Minibinder design against a clostridial OmpR/PhoB-type protein

The target was an OmpR/PhoB-type domain-containing protein from Clostridia.

Target sequence: MPEKPKVYIQTFYGFDVFVNGRVIYFPSKKSKELLAILVNQRGGSVSLAQVVHILYGNIKESTAKKNIRVVYHRLRRTLEEYGCEEMLIHKRGIFSVHTEWFECDLYEFVKGNETYMTAYTGTYMAEYPWASATIPYLDKIYARMNDNDKTRREIYSEEWIG

Starting binder: MDEELLDKVYKDEDLSHEEYDELFDLFLEKQGLGDTEKGVNAFQDFVVNASDYSKEVIDKIFS

Modelled complex:
Amino acid sequence: MPEKPKVYIQTFYGFDVFVNGRVIYFPSKKSKELLAILVNQRGGSVSLAQVVHILYGNIKESTAKKNIRVVYHRLRRTLEEYGCEEMLIHKRGIFSVHTEWFECDLYEFVKGNETYMTAYTGTYMAEYPWASATIPYLDKIYARMNDNDKTRREIYSEEWIG
Amino acid sequence: MDEELLDKVYKDEDLSHEEYDELFDLFLEKQGLGDTEKGVNAFQDFVVNASDYSKEVIDKIFS
């Protein structure tokens, strides 16, 4: 039985995929960007129309469908070389990722993992302008966690004195 | 195999994941390109424009 590789996806600063500790190479830049779109949705469904709009803007639907078919197959082929293509979901024109297939700084940060809180500096998938729409949400999480941490420390300090 | 695959290309039929991989590999071979950004972009341009090409043009691309 093939062993599942250890996959880590970095989204803070820039977008990279690490398989067994080594960054992987994407010959197709559009395919790498497609994966970033899916990772950004955190397992949510992304329609063909949404992918087309983000990657190509307003182009003919028939041209868009052909472009996305190529982009998706190149993405799948690249991940197959590293044994991690099963993270991809594609059914009836809907794209997503299995979020349990990989560890991700974004996902751990959203969960409140302190290790990844120190990694966040306000920069997220810097290569992709559309990803800036996620930054306000991340900034809110960061601010909330810092407020909670201050409250916790103040409570513990009072107990130590008492 | 190539004949069946190219027939789908002539007819602008949907290809499976495996058929796209086969077409991509064949395209790179016949165009003397590698699996690089240049080769990927060339294949992308081919797929986008394939429905506008005559059979003769497609045949030359894959000759």
């Amino acid at each position: 039985m093939p062993e599942k590789p250890k996959v880590y996806i970095q989204t803070f600063y820039g977008f990279d995929v690490f398989v067994n500790g080594r960054v992987i190479y994407f010959p197709s830049k559009k395919s790498k960007e497609l994966l970033a779109i899916l990772v950004n949705q955190r397992g949510g469904s992304v329609s063909l129309a949404q992918v087309v709009h983000i990657l190509y803007g307003n182009i003919k639907e028939s041209t868009a469908k052909k472009n996305i078919r190529v982009v998706y197959h190149r993405l799948r082929r690249t991940l197959e070389e590293y044994g991690c293509e099963e993270m991809l979901i594609h059914k009836r024109g809907i794209f997503s990722v299995h979020t349990e297939w990989f560890e991700c700084d974004l996902y751990e940060f959203v969960k409140g993992n302190e290790t990844y809180m120190t990694a966040y500096t306000g920069t997220y998938m810097a290569e992709y302008p559309w990803a800036s729409a996620t930054i306000p949400y991340l900034d809110k999480i960061y601010a909330r966690m810092n407020d909670n941490d201050k409250t916790r420390r103040e409570i513990y300090s009072e107990e130590w004195i008492g | 195999m190539d004949e069946e695959l190219l027939d789908k290309v002539y007819k602008d039929e949907d290809l499976s994941h495996e058929e796209y991989d086969e077409l991509f590999d064949l395209f790179l071979e016949k165009q003397g390109l590698g699996d690089t950004e240049k080769g990927v972009n060339a294949f992308q341009d081919f797929v986008v424009n394939a429905s506008d090409y005559s059979k003769e043009v497609i045949d030359k691309i894959f000759s």

Every structure and binding outcome here was predicted by computation, not measured.

Candidate 1. H17M+Y20R+V47T changed two positions in the binder's second helix and one in its third. The starting design had no reliable pose, so the old residues had no assignable contacts. The variant showed poorer predicted binding and also lacked a dependable pose, leaving the decline unexplained.

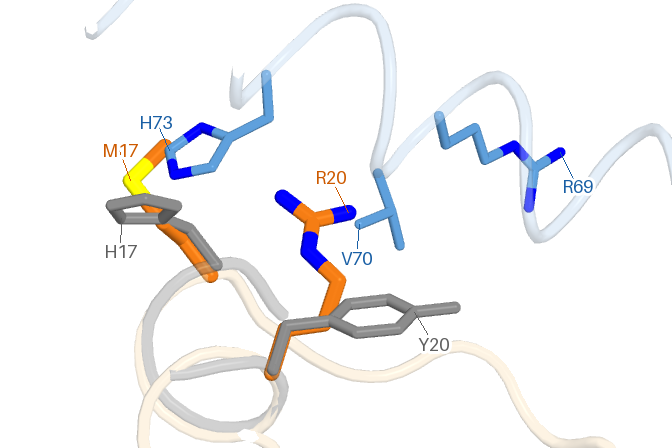
H17M+Y20R in overlay near target R69, V70 and H73, with old side chains gray, new ones orange and target residues blue. Throughout, dashed lines are the polar contacts of just the one model drawn; the text goes by what most predictions agree on, which may be fewer bonds.

Candidate 2. V47D put an acid in place of a third-helix valine with no established partner. Modelled binding worsened, and again no trustworthy pose emerged to show why.

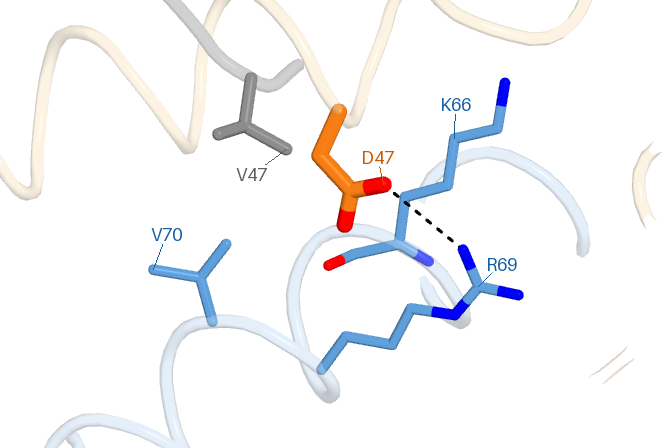
V47D with target K66, R69 and V70.

Candidate 3. Q44K introduced a positive charge in the same helix, where the glutamine's contacts were likewise unknown. Adding it was expected to make binding weaker. The pose stayed uncertain, and the starting sequence remained the working design.

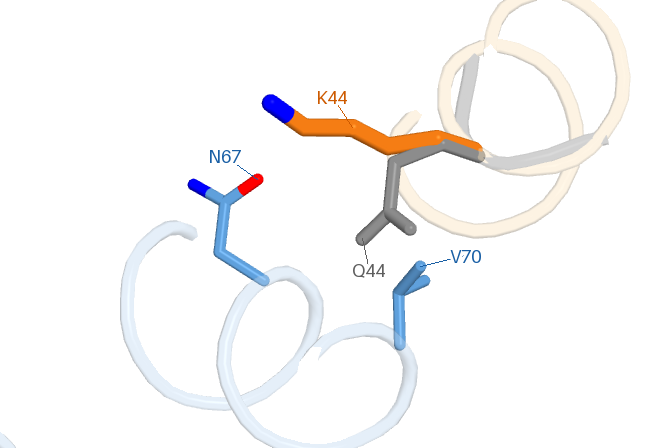
Q44K in overlay near target N67 and V70.

Candidate 4. F24E exchanged a second-helix phenylalanine, also without defined contacts, for glutamate. Predicted affinity increased greatly. A credible pose appeared, with E24 hydrogen-bonding to target H73 and forming salt bridges with R74 and R77. A carboxylate probably suited this basic patch far better than a nonpolar ring. This became the working design.

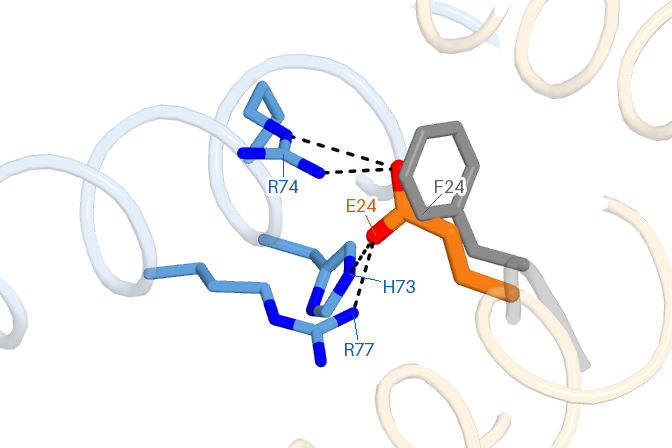
F24E with target H73, R74 and R77.

Candidate 5. D2S+D12E+D35Q altered three loop residues. D2 had no lasting contact, D12 paired with target K66, and D35 paired with target R74 while lying near the like-charged E81. Computed binding seemed stronger than for the working design, and all three were kept. S2 stayed free, E12 retained the salt bridge, and Q35 hydrogen-bonded to R74. Binder Q44 gained hydrogen bonds to N67 and V48 packed against K66, although H17 lost its hold on H73 and E80. Relief of repulsion from E81 may have helped, but this candidate could not separate the replacements.

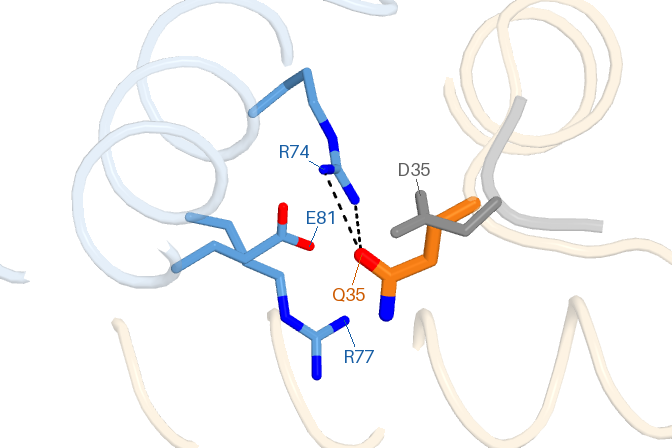
D35Q with target R74, R77 and E81.

Candidate 6. Q35D restored the aspartate where glutamine had hydrogen-bonded to target R74. Affinity was estimated to be lower than that of the working design. The salt bridge to R74 returned, but so did the proximity to E81. This lone reversal supported a neutral amide here, probably because it could engage the arginine without repelling the neighboring acid.

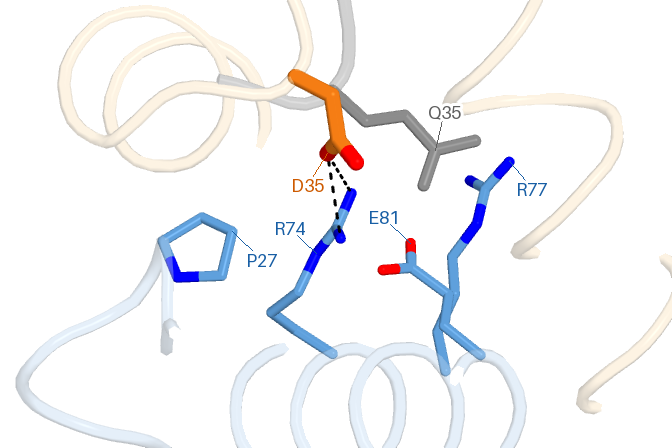
Q35D with target P27, R74, R77 and E81.

Candidate 7. D25W replaced a second-helix aspartate that formed a salt bridge with target R77. The variant showed poorer binding in the model. W25 found no stable partner, and binder D21 and E24 also lost contacts with R77. New contacts from H17 apparently could not make up for weakening the acidic cluster around that arginine.

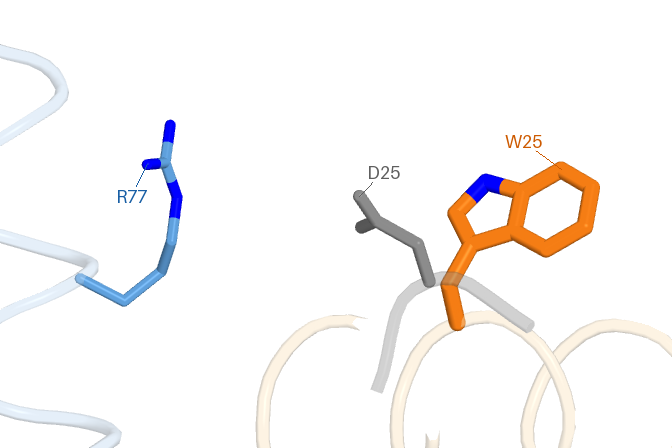
D25W with target R77.

Candidate 8. D21N+E24K changed two second-helix acids. D21 had paired with target R76 and R77, close to E80, while E24 engaged H73, R74 and R77. Predicted binding worsened sharply, and the pose became unreliable. A lysine facing two arginines was the likely cause, given the earlier effect of F24E, though D21N was not tested separately.

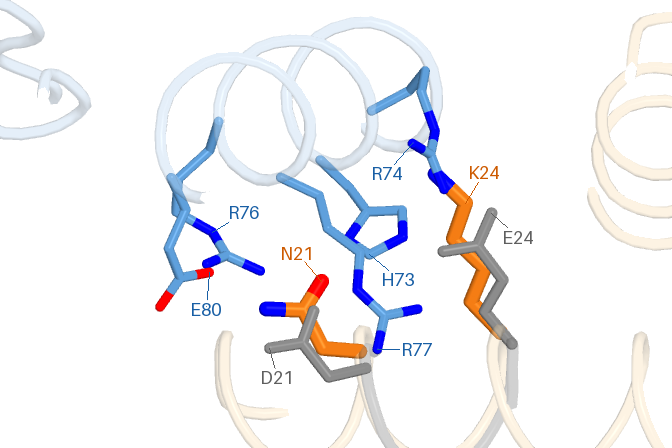
D21N+E24K in overlay near target H73, R74, R76, R77 and E80.

Candidate 9. E37Q+Q44I+V48I lay in the third helix. E37 had grazed target P27 and K29, Q44 had hydrogen-bonded to N67 and rested on V70, and V48 had packed against K66 and N67. Adding these replacements was expected to weaken binding. Q37 remained peripheral, I44 packed against V70 and R74, and I48 touched only N67. Binder Q35 lost its bond to R74. Isoleucine could not reproduce the hydrogen bonds of Q44, plausibly one part of the cost.

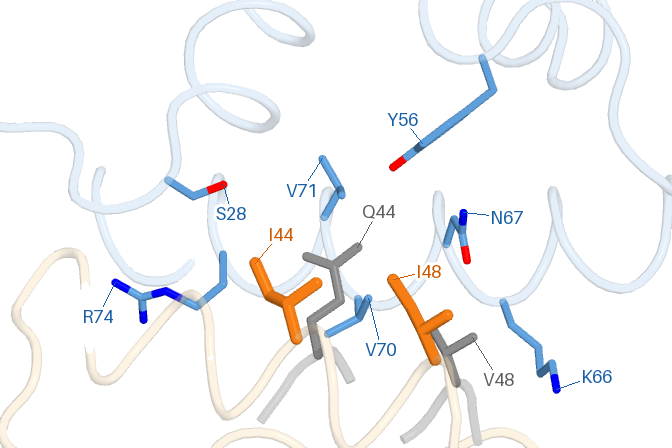
Q44I+V48I with target Y56, K66, N67, V70 and R74.

Candidate 10. Y20E+Q44R+V48I replaced the tyrosine resting on target H73, the glutamine bonded to N67 and the valine against K66 and N67. Computed affinity decreased greatly. E20 still touched H73 and hydrogen-bonded to it, but R44 kept only the V70 contact and I48 only N67. Binder E12 lost its salt bridge to K66, and D14 its packing against R69. The losses were too widespread to assign to one replacement.

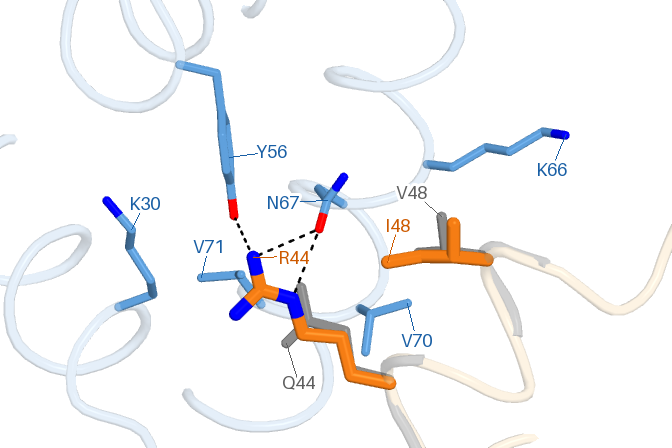
Q44R+V48I with target Y56, K66, N67 and V70.

Candidate 11. D21T removed the acid that paired with target R76 and R77 but sat near E80. Predicted binding seemed stronger than for the working design, and T21 was carried forward. It packed against R77, while binder H17 traded a hydrogen bond to R76 for contacts with H73 and R77. As at position 35, escaping a nearby target acid may have been worth more than the salt bridges surrendered.

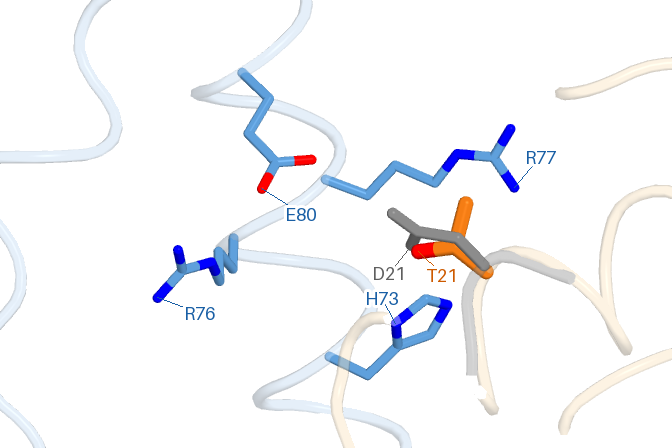
D21T with target H73, R76, R77 and E80.

Candidate 12. Y20F+E24D+S51N made three conservative changes. Y20 now lay across target R69, V70 and H73, E24 engaged H73, R74 and R77, and S51 only brushed K66. Affinity was estimated to be lower than that of the working design. All three new residues kept those partners, but binder D14 lost its salt bridge to R69 and H17 withdrew from H73. The shorter acid or missing hydroxyl might have shifted the fit, though the contacts did not single out a cause.

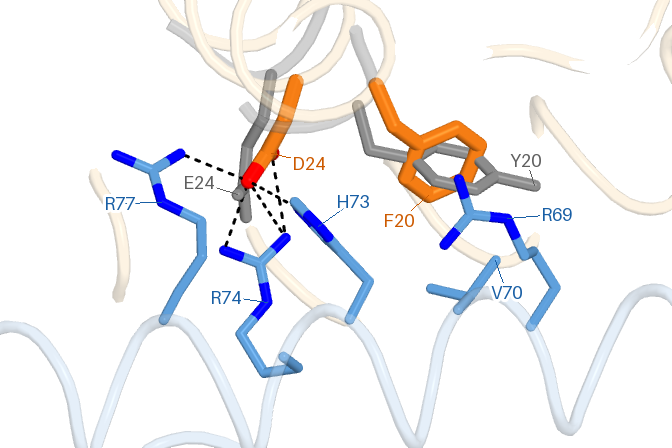
Y20F+E24D with target R69, V70, H73, R74 and R77.

Candidate 13. Y20E alone replaced the ring covering target R69, V70 and H73. The variant showed far poorer predicted binding and had no dependable pose. Despite the nearby arginine, this site seemed to favor packing over charge, which could also account for part of the decline in candidate 10.

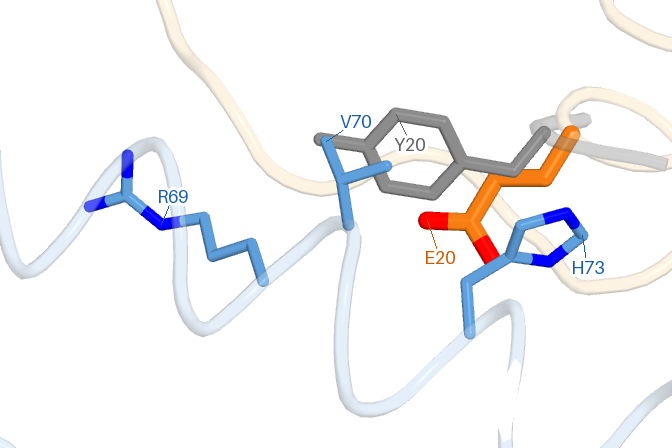
Y20E in overlay near target R69, V70 and H73.

Candidate 14. D14Y+Y20T+Q44H replaced the loop aspartate paired with target R69, the same tyrosine, and the glutamine against N67 and V70. Modelled binding held about level, and the working design was retained. Y14 made no lasting contact and T20 touched only H73. H44 preserved a hydrogen bond to N67 and packed against N67 and V70, while binder S51 gained a bond to K66. Gains may have offset losses, and a ring at position 20 was evidently dispensable in this combination.

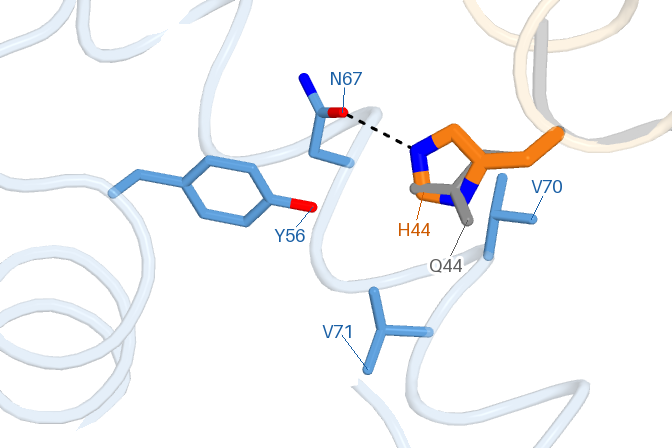
Q44H with target Y56, N67, V70 and V71.

Candidate 15. E12D+V47I changed a loop glutamate that by now had no steady partner and a third-helix valine resting on target V70. Adding the pair was expected to make binding tighter, and both were adopted. D12 formed a salt bridge with K66, and the larger I47 reached K66 as well as V70. Binder F43 and V48 lost some packing, and Q44 its bond to the N67 backbone. The restored charge pair, the extra nonpolar reach or both could have produced the gain.

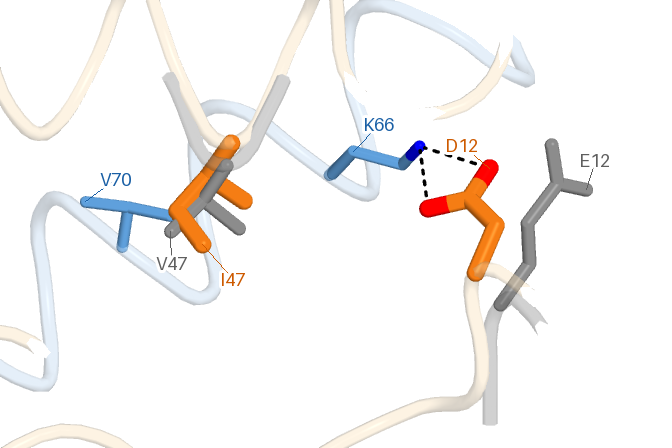
E12D+V47I with target K66 and V70.

Candidate 16. Y20K+T21V replaced the tyrosine on target R69, V70 and H73 and a threonine that only skimmed H73 and R77. Predicted affinity decreased greatly, and no reliable pose remained. Losing the ring while placing a positive charge near R69 was a plausible cause, although T21V could have contributed.

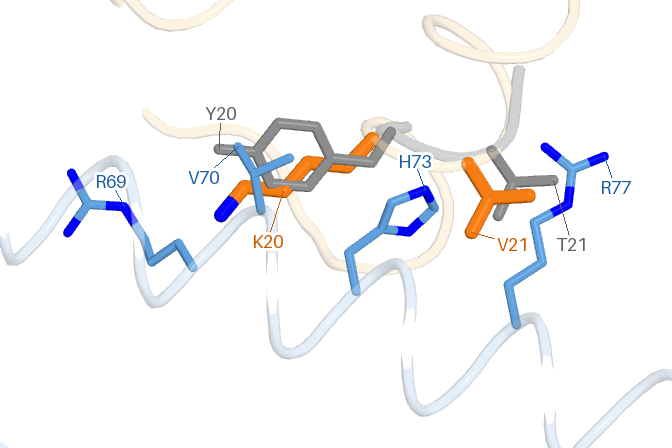
Y20K+T21V in overlay near target R69, V70, H73 and R77.

Candidate 15 was the best design overall, with a confidently modelled interface and far better predicted binding than the start. It carried D2S+D21T+F24E+D35Q+V47I, position 12 having returned to aspartate.

Final binder: MSEELLDKVYKDEDLSHEEYTELEDLFLEKQGLGQTEKGVNAFQDFIVNASDYSKEVIDKIFS

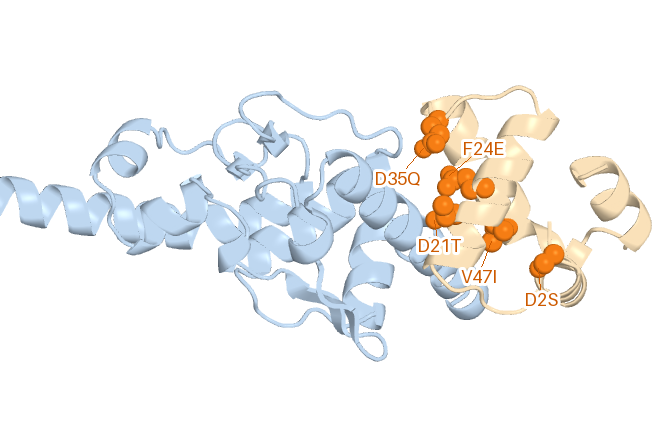
The final complex, with the target pale blue, the binder pale orange and side chains that differ from the start as orange spheres.

The predictions favored acids facing the target's basic helical surface, above all binder E24 against H73, R74 and R77, supported by D25 against R77. The final model also paired binder D12 with K66, D14 with R69 and E37 with K29. Where target E80 or E81 adjoined the arginines, neutral polar residues did better, namely T21 and Q35.

Between these charges, the models favored packing from binder Y20 across R69, V70 and H73 and from I47 against K66 and V70. Binder H17 bonded to H73 and E80, V40 rested on P27, S28 and R74, and V48 touched N67. Position 44 seemed to suit a side chain able to hydrogen-bond to N67, such as glutamine or possibly histidine. The predictions argued against aspartate at 21 or 35, tryptophan at 25 and glutamate at 20. Less directly, they also disfavored lysine or arginine at 20 or 44 and lysine at 24.